# Side-chain choices in a minibinder for a DUF1476 protein

The target is a DUF1476 domain-containing protein from Alphaproteobacteria: MKHATASSTAPASGIDADPRDNVIAYRNMLAGLWASRLMQIPDDAIQSYVAAVHQADLGEPRCDGVVEKLFGDLNRCGVSISREEVRRKLCEFHSRAIMQTRETD

The starting binder is a helical miniprotein of 81 residues: NSEASKEKILKKLVAALIHLIKKLLKAIKNGEASKEEVEDQFESIKSFYRSIKKKISGKEKEKLESAFKELSETAEKFLSQ

The two are predicted to dock like this:
């Protein structure tokens, strides 16, 4: 298991009310928008799709629900992408979400 | 409970979109965004904006419209250079 030293100074996972919840919602929005463009989802369905991406994350202790939803949807739509690549993209979106939600202005 | 959950998700997504708009605005104004990044993000923001604004009203919609208008003006000017 990889050492998660960055979390040693943070509160217990999932207990600090606002920061994690906002980061996850932002991450899932970015991921949903990215996938929407690849699948050419019509404008009037984009909000519903992004909401469904966030819904796939609820109740899951990790982002596996989001990875599986994105991977499945993209491949069913003919976008050839591996599960590893989806996970890598989600990791990038997570890093962006952390950086962008820390600045409050 | 399902209706309350959908409303909660919608509010979260509106706040996230406003935040994304403001961050792109800041990146453009600070010279930290490439034309490629702005084109990509602005296109995604436009599509999401058109979808989500139909689901909201009142002050929340006014905040989003104001932020989007500023981004549109700024991004279009930036991309035309």
């Amino acid at each position: 298991m990889k050492h998660a030293t960055a979390s040693s100074t943070a509160p217990a996972s999932g207990i600090d009310a606002d920061p994690r919840d906002n980061v996850i919602a932002y991450r899932n929005m970015l991921a949903g928008l990215w996938a929407s463009r690849l699948m050419q989802i019509p404008d009037d369905a984009i909000q519903s799709y992004v909401a469904a991406v966030h819904q796939a994350d609820l109740g899951e202790p990790r982002c596996d629900g989001v990875v599986e939803k994105l991977f499945g949807d993209l491949n069913r739509c003919g976008v050839s992408i591996s599960r590893e690549e989806v996970r890598r993209k989600l990791c990038e979106f997570h890093s962006r979400a952390i950086m962008q939600t820390r600045e409050t202005d | 409970n399902s209706e309350a959950s959908k409303e909660k998700i919608l509010k979260k997504l509106v706040a996230a979109l406003i935040h994304l708009i403001k961050k792109l605005l800041k990146a453009i104004k600070n010279g930290e965004a490439s034309k490629e990044e702005v084109e990509d993000q602005f296109e995604s923001i436009k599509s999401f904006y058109r979808s989500i604004k139909k689901k909201i009203s009142g002050k929340e919609k006014e905040k989003l419209e104001s932020a989007f208008k500023e981004l549109s003006e700024t991004a279009e000017k930036f991309l035309s250079q």

The site is mostly helical. Target Tyr26, Met29, Leu30, Leu33, Ile46, Val50 and Ala51 offer hydrophobic surface, while target Arg37, Asp43, Gln47 and Gln100 offer polar partners. Every structure and outcome here is computed, and none is measured.

Each design changes the parent sequence, meaning the best binder so far. Residues belong to the binder unless introduced as the target's.

## 1. Leu13→Phe + Ser51→Val + Ile52→Thr

Problem: On helix 1, Leu13 rests against target Val50 and Ala51. On helix 2, Ser51 hydrogen-bonds to the backbone of target Asp43 and Gln47, and Ile52 touches that glutamine. Are these changes favourable?

Solution: No, they are predicted to be highly unfavourable. No reliable complex emerges, so contacts cannot identify the cause, though valine lacks serine's hydrogen-bonding hydroxyl.

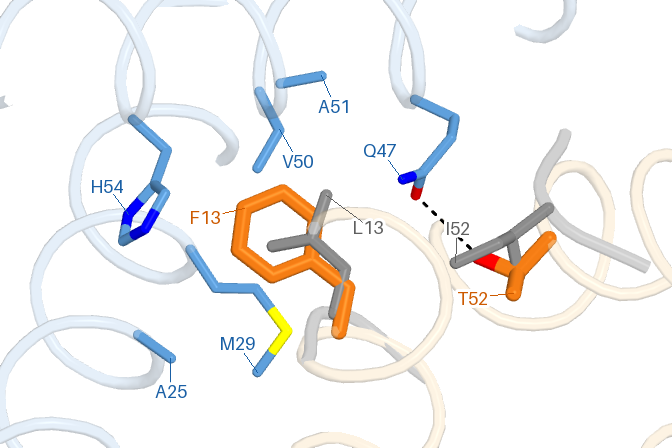
Leu13→Phe and Ile52→Thr, with old side chains gray, new ones orange, and target residues including Gln47, Val50 and Ala51 blue. In every panel, a dashed line is a polar contact in that particular model; the text goes by what most predictions agree on, which may be fewer bonds.

## 2. Ile9→Val + Lys55→His

Problem: Ile9 on helix 1 contacts target Ala51, His54 and Gln55; Lys55 on helix 2 grazes target Gln47. Would this design be preferred over the parent sequence?

Solution: No; predicted binding is similar, so the parent stays. Val9 loses target Gln55 while His55 settles against target Gln47, effects that may be small or offsetting.

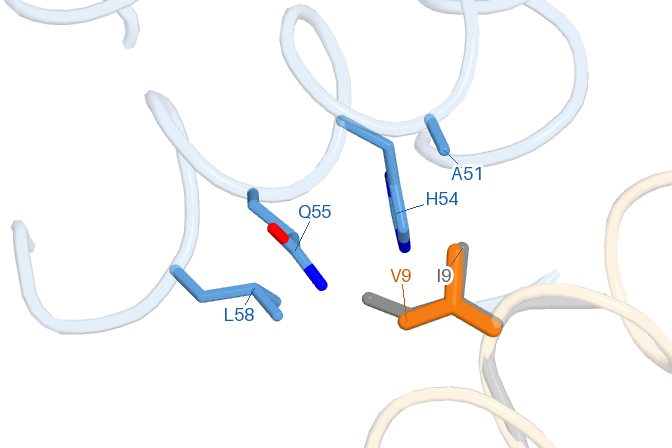
Ile9→Val with target Ala51, His54 and Gln55.

## 3. Ser44→Leu + Ser51→Asp

Problem: Ser44 on helix 2 brushes target Leu33 and Arg37; Ser51 bonds to the target backbone. What verdict would you give?

Solution: Unfavourable; predicted binding drops sharply. The binder's placement becomes uncertain. Aspartate cannot donate a side-chain hydrogen bond as serine does, though Leu44 may also contribute.

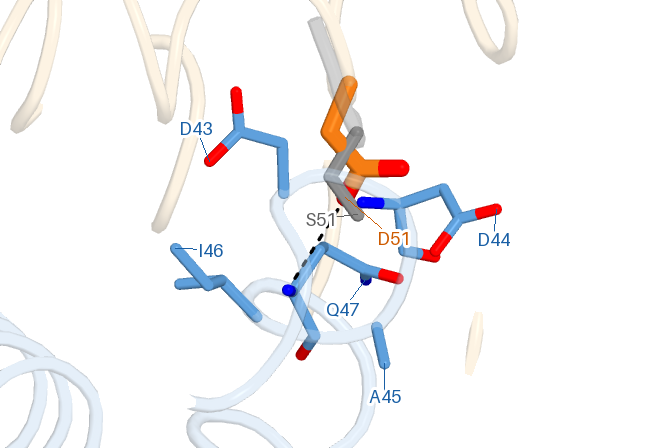
Ser51→Asp with target Asp43 through Gln47.

## 4. His19→Met + Glu43→Trp + Ser51→Arg

Problem: His19 on helix 1 touches target Tyr26 and Thr101 and hydrogen-bonds to target Gln100's backbone. Ser51 also bonds to backbone; Glu43 has no steady partner. Better binder, worse or equivalent?

Solution: A far worse binder, by prediction. Met19 keeps the packing and Arg51 meets target Asp44 and Gln47, but both positions lose their backbone bonds, a plausible cause.

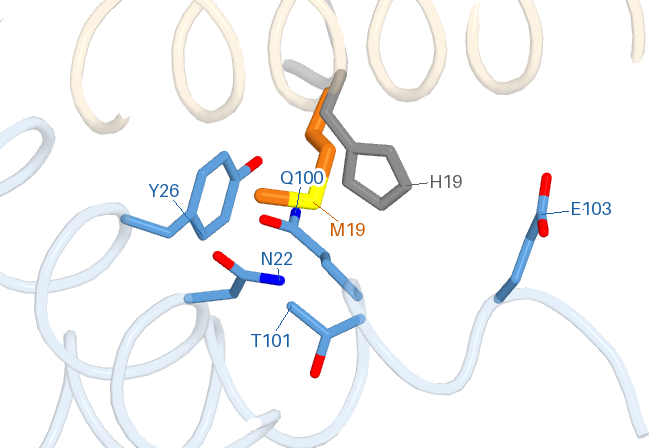
His19→Met with target Tyr26, Gln100 and Thr101.

## 5. Lys12→Gln + Ala16→Phe + Leu20→Val

Problem: Along helix 1, Lys12 hydrogen-bonds to target Asn22, while Ala16 and Leu20 sit against target Tyr26 and Met29. Does this design enhance binding?

Solution: No, it greatly reduces predicted binding and yields no dependable structure. Phenylalanine may crowd alanine's space, while valine may fall short of leucine's partners.

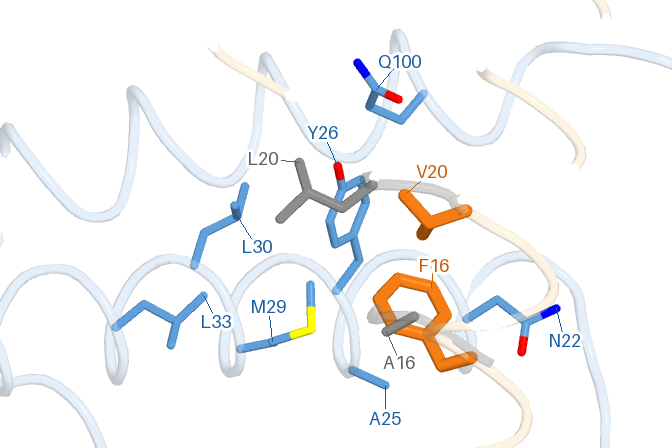
Ala16→Phe and Leu20→Val with target Tyr26, Met29 and Leu30.

## 6. Lys23→Ile + Phe48→Met + Ser51→Ala

Problem: Lys23 on helix 1 forms salt bridges with target Glu103 and Asp105. Phe48, a turn from backbone-bonding Ser51, nestles among target Met29, Leu33, Ile46, Gln47 and Val50. Is this combination favourable?

Solution: No, the prediction is strongly unfavourable, with no trustworthy placement. A charge, an aromatic ring and a hydroxyl vanish together, so their effects cannot be separated.

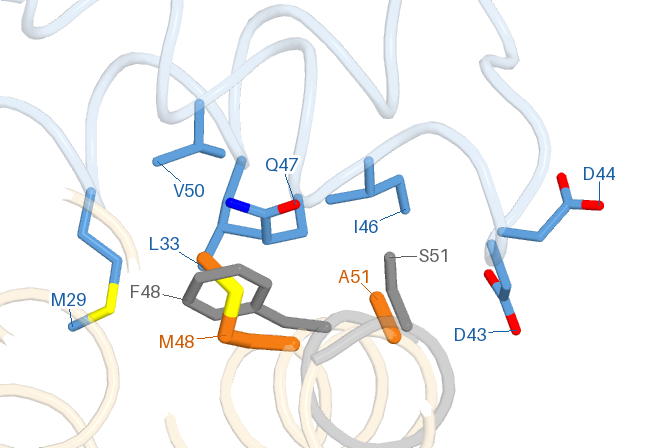
Phe48→Met and Ser51→Ala with target Leu33, Ile46 and Gln47.

## 7. Lys23→Thr + Glu60→Pro

Problem: Besides its salt bridges, Lys23 touches target Gln100. Glu60 on helix 3 makes no lasting target contact. Would this design be preferred?

Solution: Yes, it is predicted to bind better and becomes the parent sequence. Thr23 keeps only target Gln100, and Pro60 gains no partner. The salt bridges appear dispensable, but the contacts do not explain the gain.

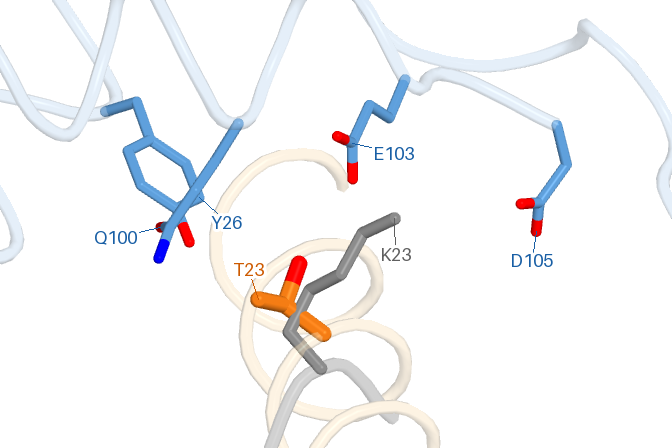
Lys23→Thr with target Gln100, Glu103 and Asp105.

## 8. Ser44→Gln + Ser51→Gly

Problem: Ser44 now hydrogen-bonds to target Arg37, and Ser51 retains its backbone bonds. What is your verdict?

Solution: Unfavourable; predicted binding goes down. Both replacements merely skim the target, so the lost hydrogen bonds probably matter. Glycine may also loosen helix 2.

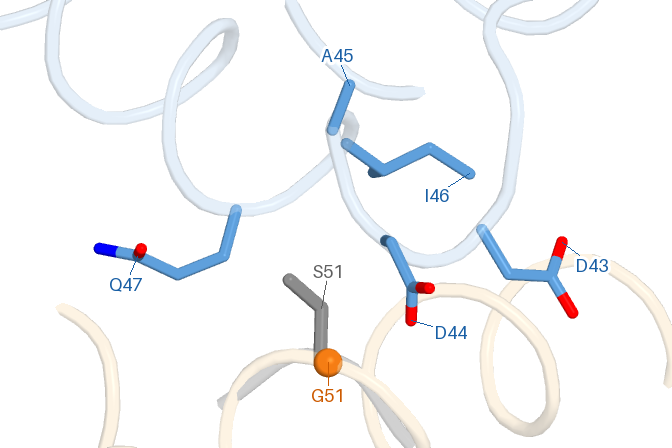
Ser51→Gly with target Asp43 through Gln47.

## 9. Leu17→Met + Phe48→Tyr

Problem: Leu17 on helix 1 grazes target Met29, and Phe48 occupies the hydrophobic patch. Better, worse or equivalent?

Solution: About equivalent in predicted binding, so neither change is kept. Met17 remains peripheral. Tyr48 preserves the ring's packing and adds a hydrogen bond to target Gln47, without evident net benefit.

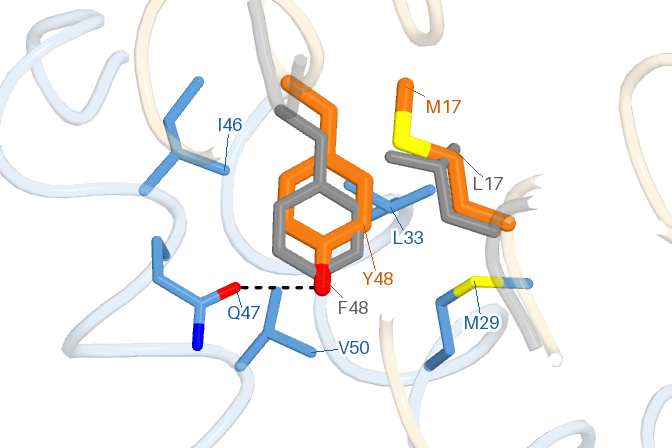
Phe48→Tyr and Leu17→Met with target Met29, Leu33 and Gln47.

## 10. Leu13→Thr + Glu43→Ser + Phe48→Trp

Problem: Leu13 and Phe48 both touch target Val50, while Glu43 on helix 2 now leans on target Arg37. Do these changes enhance binding?

Solution: No, modelled binding falls steeply, leaving no convincing arrangement. Threonine may be too small and polar for leucine's place, or tryptophan too large for phenylalanine's.

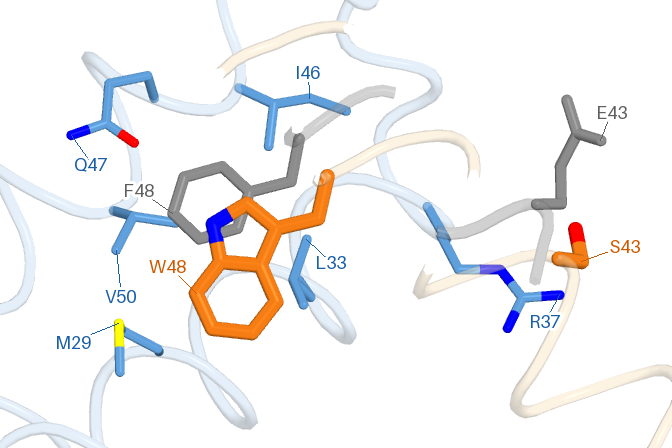
Phe48→Trp and Glu43→Ser with target Leu33, Arg37 and Val50.

## 11. Leu13→Trp + Lys22→Asp

Problem: Leu13 contacts target Val50 and Ala51; Lys22 on helix 1 has no steady partner. Could you say whether this pair is favourable?

Solution: It is predicted to be very unfavourable. Trp13 additionally reaches target Ala25, Met29 and His54, but Ile9 loses target Ala51, and Leu20 loses target Tyr26 and Met29. The large ring seems to wedge its neighbours away.

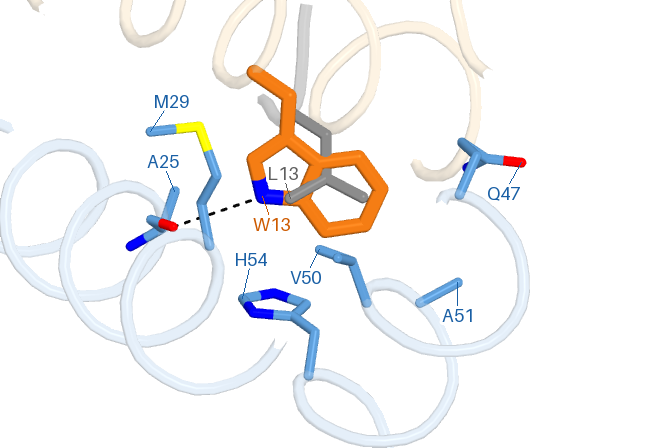
Leu13→Trp with target Ala25, Met29, Val50 and His54.

## 12. Asp40→Glu + Ser47→Ala

Problem: On helix 2, Asp40 holds target Arg37 through a salt bridge and its own backbone, while Ser47 hydrogen-bonds to target Asp43. Would this design be preferred?

Solution: No; neither sequence is predicted to bind appreciably better, and the parent stays. Glu40 keeps the salt bridge. Both positions lose their hydrogen bonds, suggesting that these contribute little.

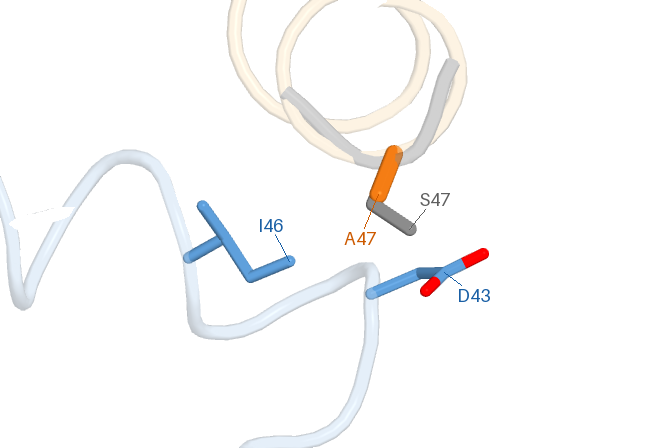
Ser47→Ala with target Asp43 and Ile46.

## 13. Ala16→Arg + Glu43→Val

Problem: Ala16 lies against target Tyr26 and Met29, and Glu43 against target Arg37. What verdict fits?

Solution: Unfavourable; expected binding plunges, and the complex cannot be modelled reliably. Arginine probably fits poorly in alanine's close hydrophobic contact, although Val43 may share responsibility.

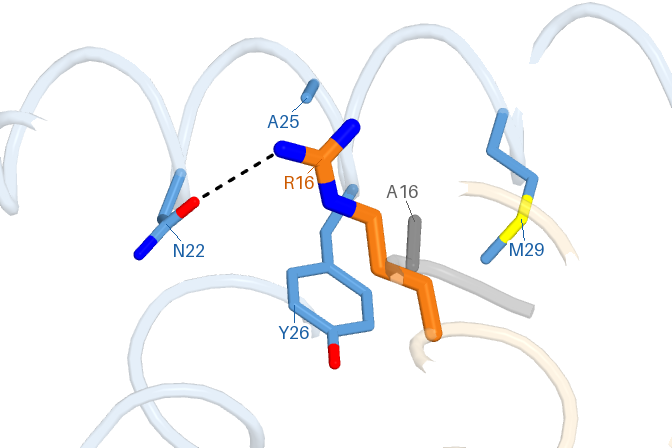
Ala16→Arg with target Tyr26 and Met29.

## 14. Ser5→Gly + Ser44→Leu + Ser51→Ala

Problem: Ser5 on helix 1 brushes target Leu58, Ser44 bonds to target Arg37, and Ser51 to the target backbone. Better, worse or equivalent?

Solution: Far worse in predicted binding. Ala51 still touches target Gln47, but hydrogen bonds disappear at positions 40, 44 and 51, and Leu20 loses target Leu30. The two helix 2 serines may help seat the binder.

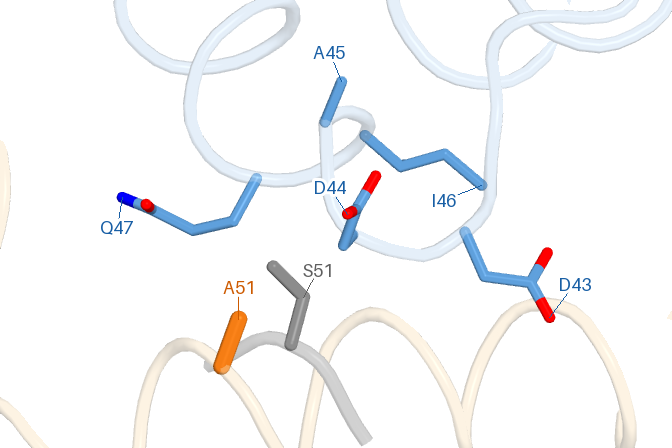
Ser51→Ala with target Asp43 through Gln47.

## 15. Lys8→Gly + Arg50→Glu + Lys63→Arg

Problem: Arg50 on helix 2 forms a salt bridge with target Asp43; neither lysine steadily contacts the target. Does this design enhance binding?

Solution: No, it reduces predicted binding. Glu50 loses the bridge, though Glu43 gains one with target Arg37. Repulsion from target Asp43 is plausible, as is glycine weakening helix 1.

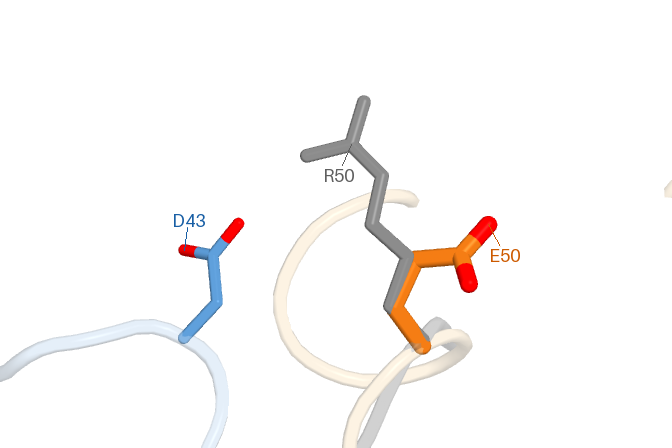
Arg50→Glu with target Asp43.

## 16. Lys8→Arg + Leu13→Met + Lys63→Asp

Problem: Of these residues, only Leu13 steadily engages the target, at its Val50 and Ala51. Are the changes favourable?

Solution: No, computed binding is far weaker. Met13 adds target Gln47 and His54, yet Ala16 loses target Tyr26. Methionine may shift helix 1, though indirect effects of the other changes remain possible.

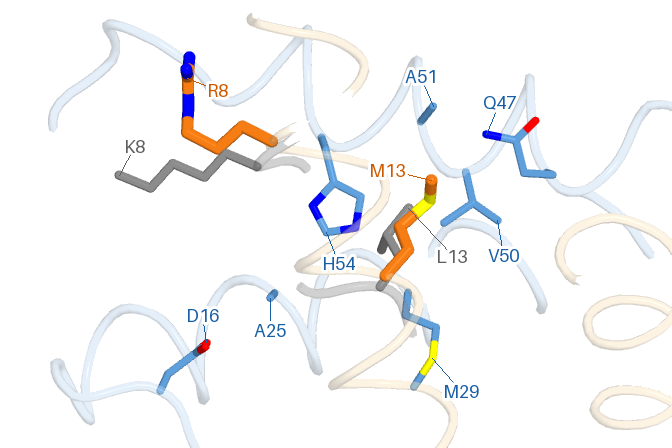
Leu13→Met and Lys8→Arg with target Asp16, Val50 and His54.

## 17. Lys26→Arg + Phe48→Tyr + Lys54→Pro

Problem: Lys26 on helix 1 forms a salt bridge with target Glu103. Phe48 occupies the hydrophobic patch, and Lys54 on helix 2 has no steady partner. Would this design be preferred?

Solution: Yes, it is predicted to bind better and becomes the parent sequence. Arg26 loses the bridge, Tyr48 keeps the packing, and Pro54 stays off the target. Ser51 gains packing and a backbone bond with target Ile46, suggesting closer seating. No single change can be credited.

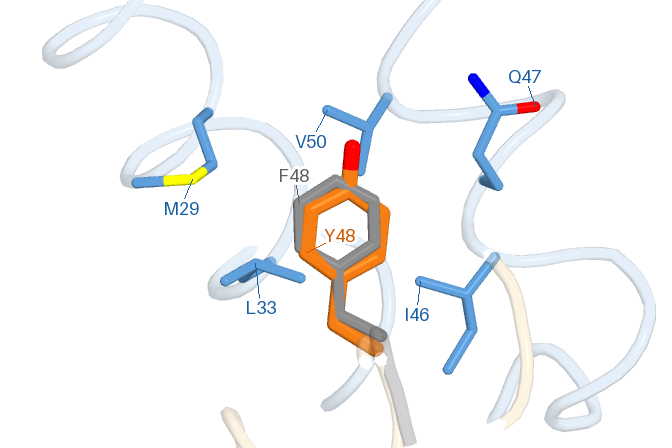
Phe48→Tyr with target Met29, Leu33 and Ile46.

## 18. Ile9→Gln + Ala16→Phe + Leu24→Thr

Problem: Ile9 touches target Ala51, His54, Gln55 and Leu58; Ala16 meets target Tyr26 and Met29; Leu24 has no steady target partner. What is your verdict?

Solution: Unfavourable; predicted binding falls greatly. Phe16 additionally reaches target Pro19, Asn22 and Ala25, but Gln9 disengages and Leu13 leaves target Val50 and Ala51. Added bulk and lost hydrophobic contact may displace helix 1.

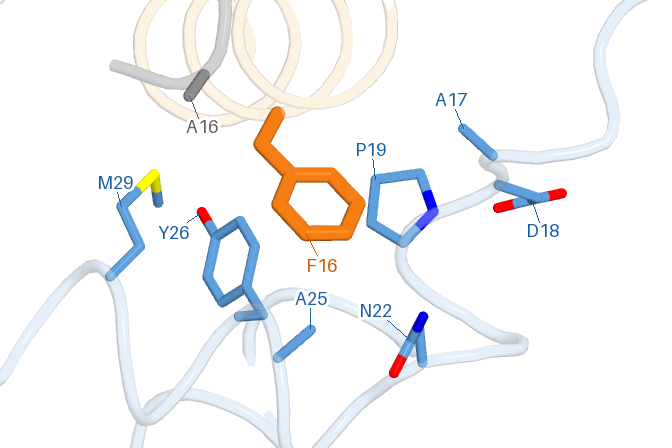
Ala16→Phe with target Pro19, Asn22, Tyr26 and Met29.

## What the predictions favour

The best design overall carries Lys23→Thr + Lys26→Arg + Phe48→Tyr + Lys54→Pro + Glu60→Pro. Its interface is confidently modelled, and it is predicted to bind better than the start.

Final sequence: NSEASKEKILKKLVAALIHLIKTLLRAIKNGEASKEEVEDQFESIKSYYRSIKPKISGKPKEKLESAFKELSETAEKFLSQ

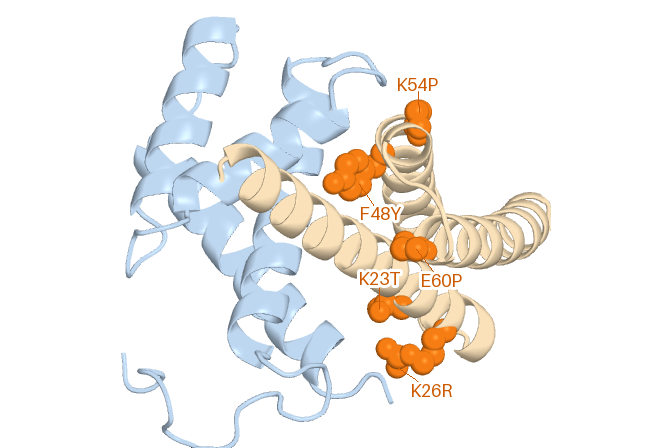
The final complex, with the target pale blue, the binder pale orange and side chains differing from the start as orange spheres.

Because changes always came in groups, preferences at single positions are inferences. On helix 1, the predictions favour a closely fitted hydrophobic face: isoleucine or valine at 9, leucine at 13 and 20, and small alanine at 16, with His19 bonding to the target backbone.

On helix 2, they favour phenylalanine or tyrosine at 48, serine at 44 and especially 51, an acid at 40 for target Arg37, and arginine at 50 for target Asp43. Salt bridges from 23 and 26 appear optional.

They disfavour replacing Leu13, enlarging Ala16, removing Ser51's hydroxyl or reversing Arg50's charge. A larger side chain that gains contacts while its neighbours lose theirs is predicted to be a poor trade.